Student: What is the starting design, and how does it sit?

Tutor: It is a nanobody against a bacterial dinitrogenase iron-molybdenum cofactor biosynthesis domain-containing protein, with both chains numbered sequentially. All structures and effects of edits here are computed, not measured.

Target: MSERRVRIVARDLFFRAKLEAIARAAGWTVSPSGPAAIAVVELAGKSSLELVAELAGSGVAVLAFGPHVEGELLRAARLRGAEVVPNSKVEARLKELLSEEQGTGRKL

Starting nanobody: QVQLVESGGGLVQPRGSLRLSCAASGFTSGFIQMSWYRQAPGKEREMVSTIFVGDGSTNYSDSVKGRFTISRDNAKNTVYLHMNSLKPEDTAVYYCNARGGSGNPWGQGTQVTVSS

A model of the two together, with the target as the first chain:
């Protein structure tokens, strides 16, 4: 059944608080673990890449974010099945993903 | 209710080409990605290709790299799989999948048969 649940995995407390607030404002349930339609993952090294692969492999839509200067880390996350954005764009992108469309409902 | 409808499958000779389409409708929230999967008789379903909606980046399985191309037409809410240089091993039911704010829907599948 459709679950409006987002999982947020971020070490940086400022990013975590902001992303959680965005999700709740959009009417989504935030959960630290368990089933979710979307997972938002801060990229910080090997363990974050392993988590991306695990989540994407289980059918979760993964949005990963990290410093724009970490090109290899960002690329590695994409290869593991995540959409990747720089830190500066993750808030706007999450808001876009969780927003409901007005009108016909025929947009991707 | 989100719907994904595949079309374009059929019977084709080896080295032939096909274009599959997946039309999406009924979604209220955006998708993060759209993917093609395939399942041959007696085998597990496998990923073929994925396109990420946000930045347009793509992934391909090793078995189809260089032969298949995934693309998207934003105006038509449709994702395509352009299949070239087809081989008997590509014979399968091809499924469209999406993931995002509207869940993780699947299409009903379209049969591709490559006769040897």
């Amino acid at each position: 059944m459709s679950e409006r649940r987002v999982r947020i995995v971020a070490r940086d407390l400022f990013f975590r608080a902001k992303l959680e607030a965005i999700a709740r404002a959009a009417g989504w349930t935030v959960s630290p673990s368990g089933p979710a339609a979307i997972a938002v993952v801060e990229l910080a090294g090997k363990s974050s890449l392993e988590l991306v692969a695990e989540l994407a492999g289980s059918g979760v839509a993964v949005l990963a974010f990290g410093p724009h200067v970490e090109g290899e880390l960002l690329r590695a996350a994409r290869l593991r099945g995540a959409e990747v954005v720089p830190n500066s764009k993750v808030e706007a992108r999450l808001k876009e993903l969780l927003s409901e469309e007005q009108g016909t409902g025929r947009k991707l | 209710q989100v719907q994904l409808v595949e079309s374009g499958g059929g019977l084709v000779q080896p080295r032939g080409s096909l274009r599959l389409s997946c039309a999406a409708s009924g979604f209220t929230s955006g998708f993060i990605q759209m993917s093609w999967y395939r399942q041959a008789p007696g085998k597990e379903r496998e990923m073929v290709s994925t396109i990420f909606v946000g930045d347009g980046s793509t992934n391909y399985s090793d078995s189809v790299k260089g032969r298949f191309t995934i693309s998207r037409d934003n105006a038509k809410n449709t994702v395509y799989l352009h299949m070239n240089s087809l081989k008997p091993e590509d014979t399968a039911v091809y499924y469209c999948n999406a993931r995002g704010g509207s869940g993780n829907p699947w299409g009903q599948g379209t049969q591709v048969t490559v006769s040897s």

The binder's CDR1 lies against target strand residues Ala61 to Leu63, helix residue Leu97 and the C-terminal tail. CDR2 meets the target from Arg78 to Glu83, while CDR3 hydrogen-bonds to the backbone around target Gly59.

Student: Does R99W, in CDR3, weaken binding?

Tutor: Yes, it is predicted to, severely. Binder Arg99 hydrogen-bonds to the backbone of target Ala56, Gly59 and Val60. Tryptophan probably cannot reproduce that spread of bonds, and no reliable pose emerges.

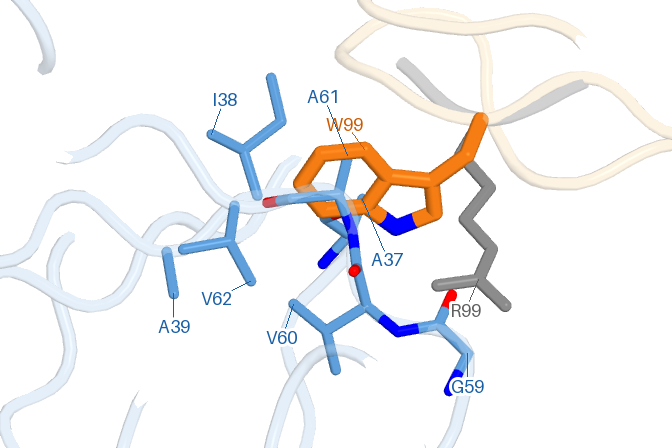
R99W overlaid on the earlier pose near target Gly59, Val60 and Ala61, with the old side chain gray, the new one orange and target residues blue. Each close-up shows one of several predicted models, with close polar atoms joined by dashes; only those that persist from model to model count as bonds in the text.

Student: Is the N59S design, edited in CDR2, worse at binding than the running best?

Tutor: No, it is predicted to be equivalent. Serine gives up binder Asn59's hydrogen bond to the target's Arg78 backbone, so that bond seems dispensable. We keep the starting design.

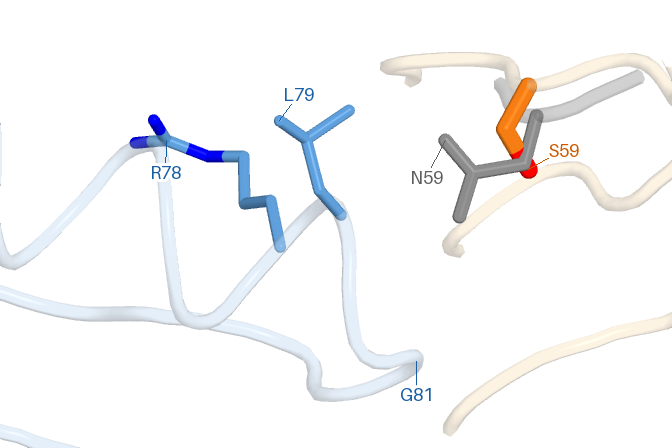
N59S near target Arg78, Leu79 and Gly81.

Student: Claim: I32Y, in CDR1, binds about as well as the running best. True or false?

Tutor: False; predicted binding is far worse. Binder Ile32 nestles against target Ala61, Val62, Leu63, Glu83 and Leu97. Tyrosine yields no dependable pose, perhaps being too large and polar for this mostly hydrophobic patch.

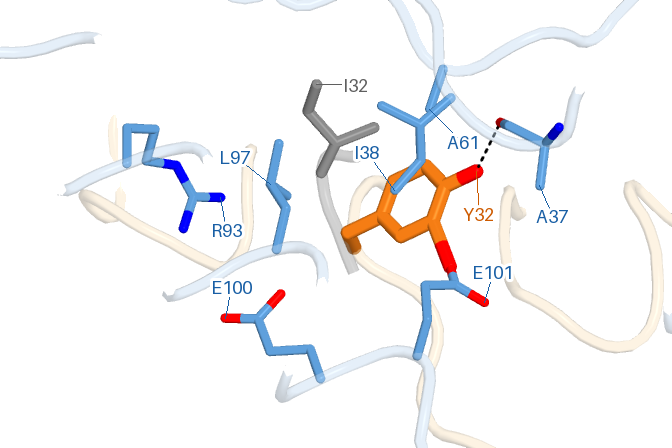
I32Y near target Ile38, Ala61 and Leu97.

Student: Does I32V weaken binding?

Tutor: Yes, sharply in the prediction, again without a convincing pose. Valine is only one carbon shorter than isoleucine. With both larger and smaller replacements faring badly, the patch appears to need a close fit.

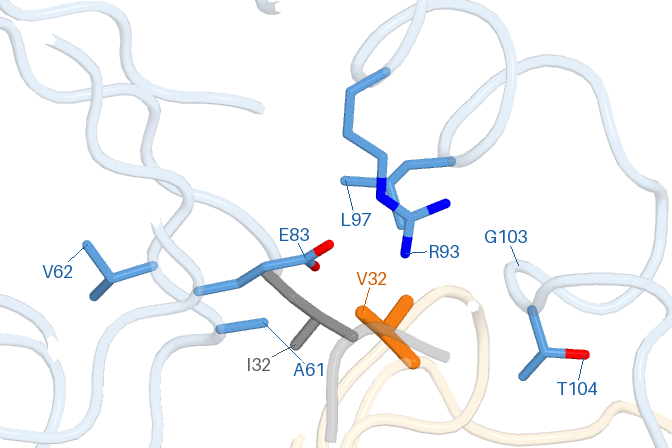
I32V near target Ala61, Val62 and Leu97.

Student: Is G101Y, in CDR3, a worse binder than the running best?

Tutor: Yes, it is predicted to be much worse. Binder Gly101 only grazes target Trp28, Ile38 and Leu97, and tyrosine leaves the pose uncertain. There may be no room for a ring.

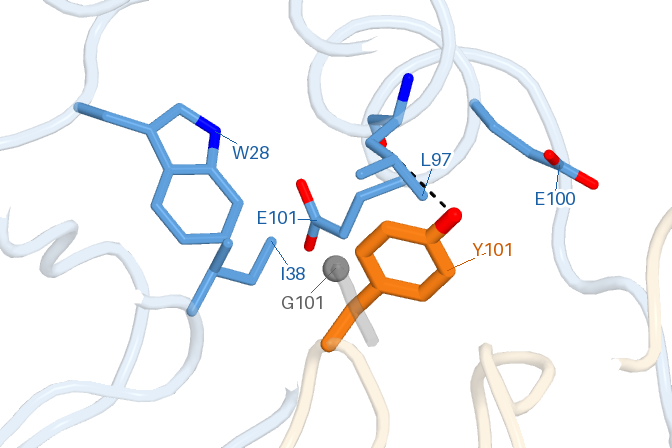
G101Y near target Trp28, Ile38 and Leu97.

Student: Claim: F52L, in CDR2, binds about as well as the running best. True?

Tutor: False; modelled binding is far worse, with no trustworthy pose. Binder Phe52 rests on target Gly81, Ala82 and Glu83. Its flat ring may cover that stretch better than branched leucine can.

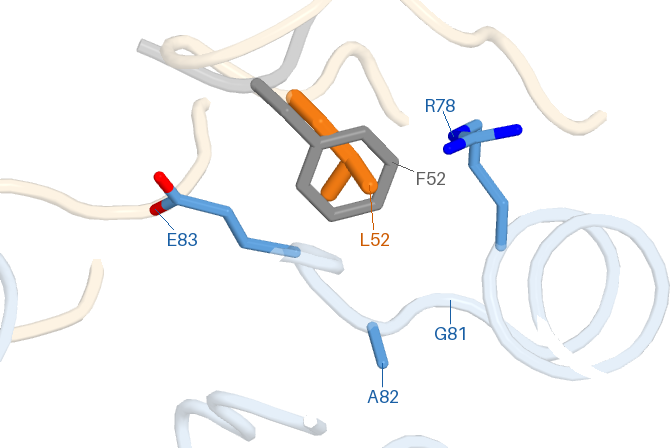
F52L near target Gly81, Ala82 and Glu83.

Student: Does G101D weaken binding?

Tutor: No, predicted binding looks unaffected, but the nanobody sits differently. Binder Asp101 hydrogen-bonds with target His68, Val69, Asn87 and Ser88, away from glycine's old neighbors. This doesn't show that aspartate fits the original site, and we keep glycine.

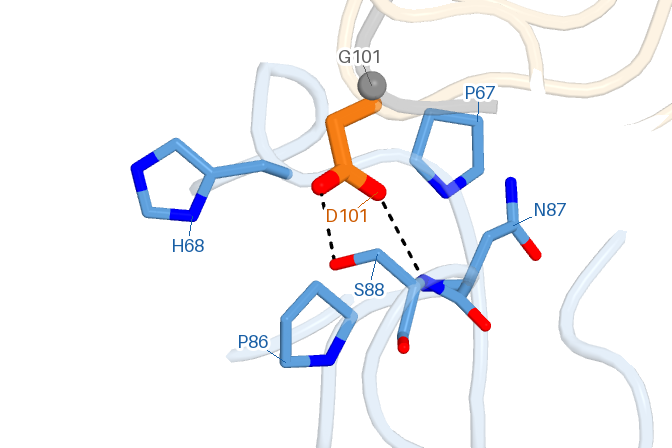
G101D near target His68, Asn87 and Ser88, with the old binder overlaid on the new pose.

Student: Is F52W worse at binding than the running best?

Tutor: Yes, far worse by prediction, with no credible pose to replace phenylalanine's packing on target Gly81 to Glu83. Tryptophan is aromatic too, so size and shape probably matter as well.

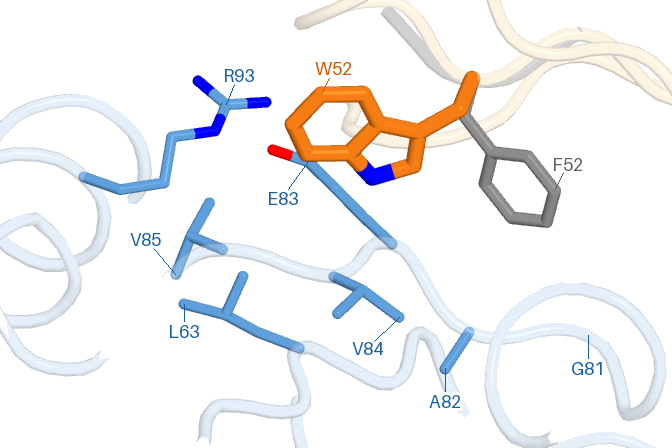
F52W overlaid on the earlier pose near target Gly81, Ala82 and Glu83.

Student: Claim: S29G, in CDR1, binds about as well as the running best. True?

Tutor: False; it is predicted to bind better, and becomes the running best. Binder Ser29 hydrogen-bonded to the target's Ser99 backbone. Glycine makes backbone-to-backbone bonds with target Ser99 and Glu101, and binder Gly30 gains one with target Leu97. Some neighboring contacts go, but glycine's flexibility may let the two backbones pair more closely.

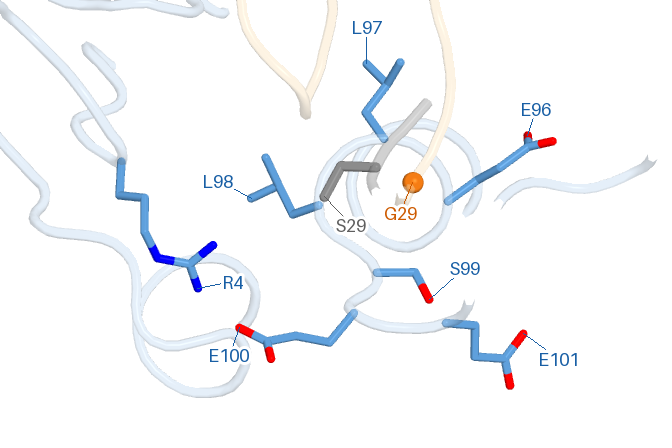
S29G near target Leu97, Ser99 and Glu101.

Student: Does G54Y, in CDR2, weaken binding?

Tutor: No, it strengthens predicted binding, and joins S29G in the running best. Tyrosine keeps glycine's backbone hydrogen bond to target Glu83 and adds packing against Glu83, Val85, Lys89 and Arg93. The ring likely covers unused surface, since long charged side chains also offer nonpolar stems.

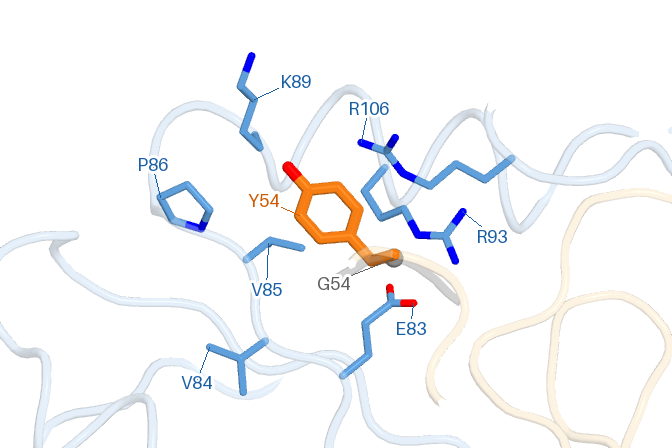
G54Y near target Glu83, Val85, Lys89 and Arg93.

Student: Is R99K a worse binder than the running best?

Tutor: Yes, it is predicted to be worse. Lysine still lies against target Gly59 and Ala61, but loses arginine's hydrogen bonds to the backbone of Ala56 and Val60. Positive charge alone seems insufficient without arginine's forked set of donors.

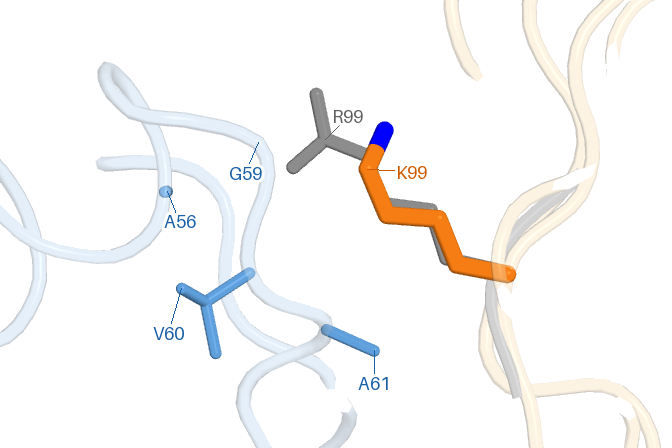
R99K near target Ala56, Gly59, Val60 and Ala61.

Student: Claim: G26Y, in CDR1, binds about as well as the running best. True?

Tutor: False; computed binding is worse. Glycine and tyrosine both just brush target Gln102, but binder Phe27 loses its hold on target Gly103, and binder Thr28 its contact with target Glu100. Replacing glycine may reshape the loop.

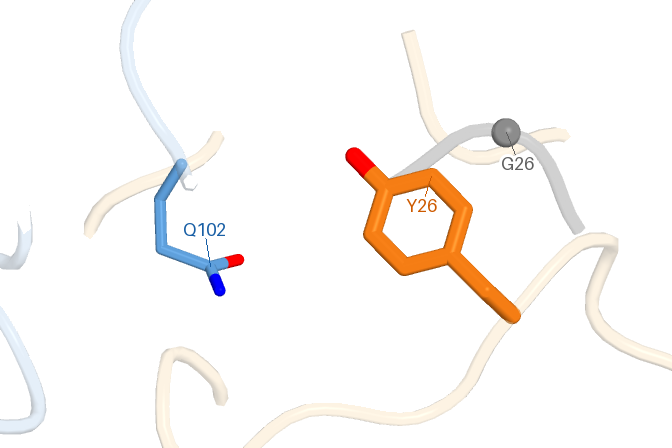
G26Y near target Gln102, with the old binder overlaid on the new pose.

Student: With S29G and G54Y in place, does R99W weaken binding?

Tutor: Yes, the predicted loss is again large, and no reliable pose appears. Gains elsewhere apparently cannot replace arginine's bonds to target Ala56 and Val60.

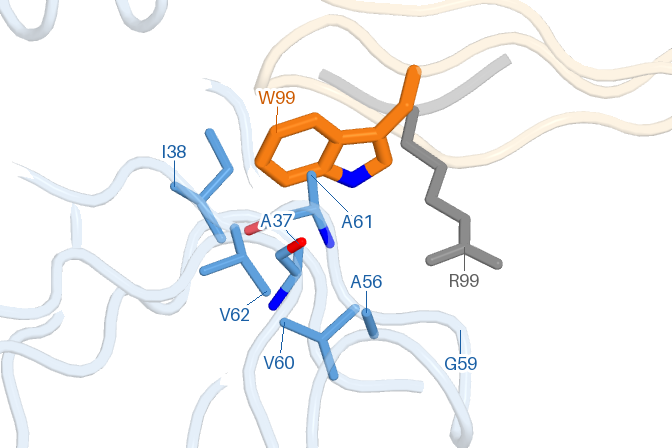
R99W overlaid on the earlier pose near target Ala56, Gly59 and Val60.

Student: Is D55W, in CDR2, worse at binding than the running best?

Tutor: Yes, it is expected to be much worse, with an uncertain pose. Binder Asp55 forms a salt bridge with target Arg78. Tryptophan removes the charge and adds bulk, and either could be responsible.

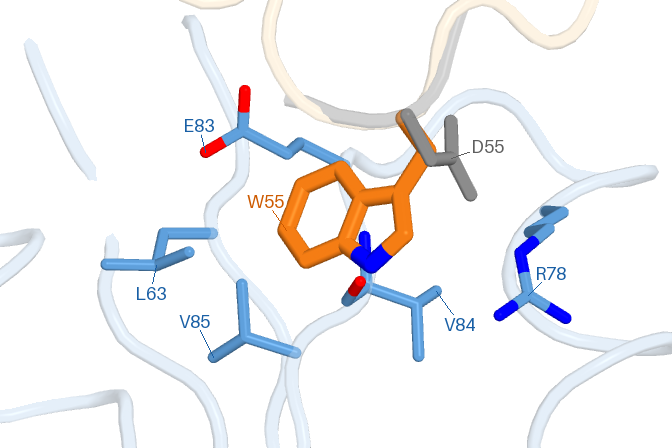
D55W overlaid on the earlier pose near target Arg78 and Glu83.

Student: Claim: F27L, in CDR1, binds about as well as the running best. True?

Tutor: False; it is predicted to bind worse. Binder Phe27 lies against target Gly103 and shares a backbone hydrogen bond with it, whereas leucine only skims Gln102. The broader ring may help hold the target's tail.

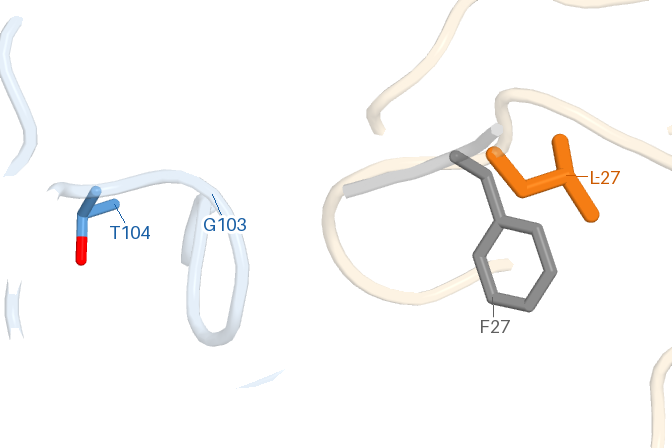
F27L near target Gly103 and Thr104.

Student: Does Q33V, in CDR1, weaken binding?

Tutor: Yes, greatly in the prediction. Binder Gln33 scarcely reaches target Gly81, and valine makes no lasting contact. The contacts don't explain so large a loss.

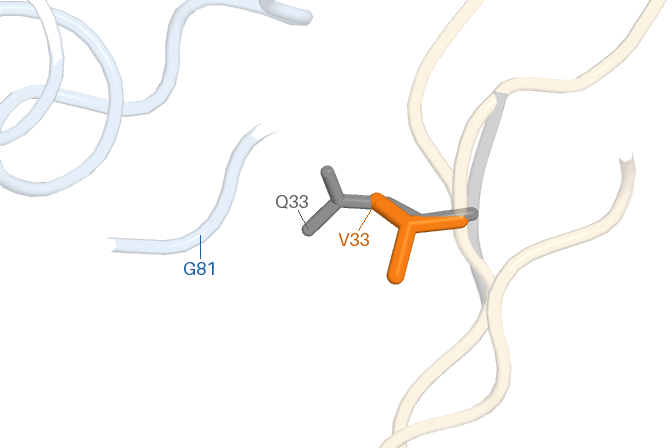
Q33V near target Gly81.

Student: Is T58I, in CDR2, a worse binder than the running best?

Tutor: No, it is predicted to be better, and is carried forward. Neither threonine nor isoleucine touches the target consistently, so any benefit is presumably indirect, perhaps through CDR2's shape.

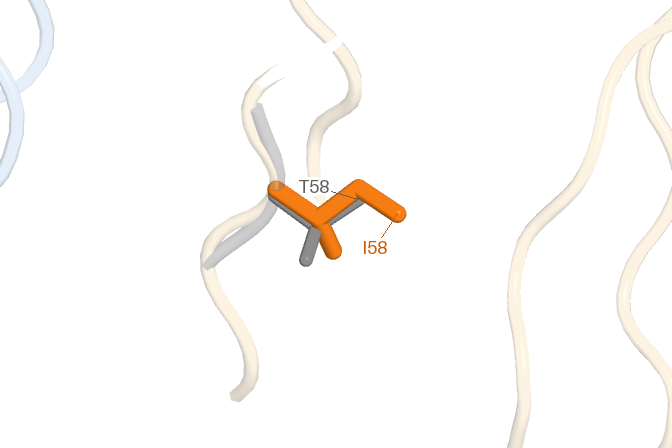
T58I, with no target residue close enough to be drawn.

Student: Claim: with T58I added, R99K binds about as well as the running best. True?

Tutor: False; modelled binding is again worse. Lysine keeps the packing on target Gly59 and Ala61 but drops the bonds to Ala56 and Val60, supporting the earlier reading.

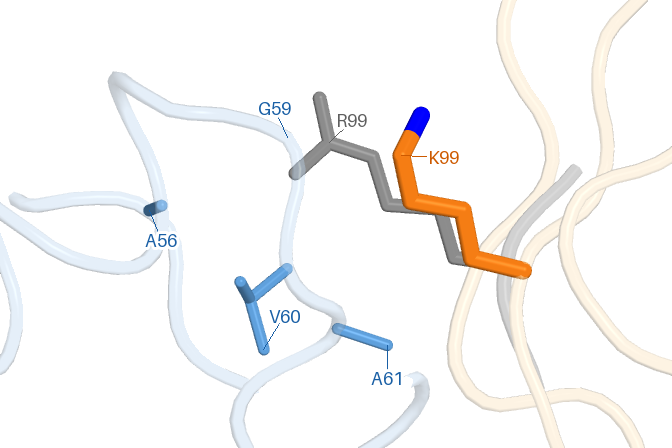
R99K near target Ala56, Gly59, Val60 and Ala61.

Student: Does N59M weaken binding?

Tutor: No, predicted binding looks unchanged. Methionine trades the bond to the target's Arg78 backbone for glancing contact with Arg78, Leu79 and Gly81. As with serine, the loss seems to cost little, and binder Asn59 stays.

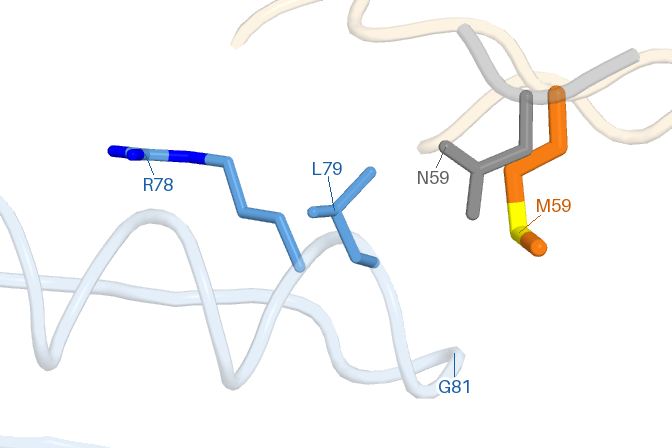
N59M near target Arg78, Leu79 and Gly81.

Student: Which design is best overall?

Tutor: The one carrying S29G, G54Y and T58I. It is predicted to bind far better than the start, with a confidently modelled interface.

Final nanobody: QVQLVESGGGLVQPRGSLRLSCAASGFTGGFIQMSWYRQAPGKEREMVSTIFVYDGSINYSDSVKGRFTISRDNAKNTVYLHMNSLKPEDTAVYYCNARGGSGNPWGQGTQVTVSS

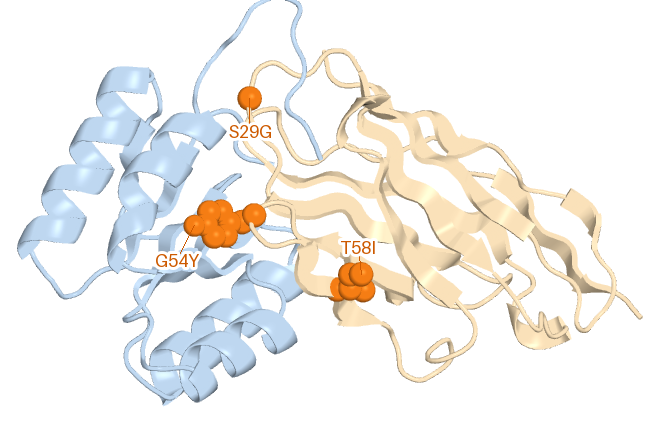
The final complex, with the target pale blue, the binder pale orange and the side chains that differ from the start as orange spheres.

Student: So what does this target want from a binder?

Tutor: The predictions favor three closely matched side chains: binder Ile32 on the hydrophobic patch of target Ala61, Leu63 and Leu97; binder Phe52 over target Gly81 to Glu83; and binder Arg99 bonding to the backbone of target Ala56 and Val60. Even similar replacements fare worse there.

Around these, they favor binder Tyr54 against target Glu83, Val85 and Arg93, binder Asp55 opposite target Arg78, and a CDR1 with Phe27 and a flexible Gly29 beside the target's tail. Binder Ile58 and Gln33 are preferred for reasons the contacts leave open, while position 59 tolerates serine or methionine.

They disfavor tyrosine at binder positions 26, 32 and 101, and tryptophan at 52, 55 and 99. Of the edits tried, added aromatic bulk pays only at position 54, where it gains packing and keeps the existing hydrogen bond.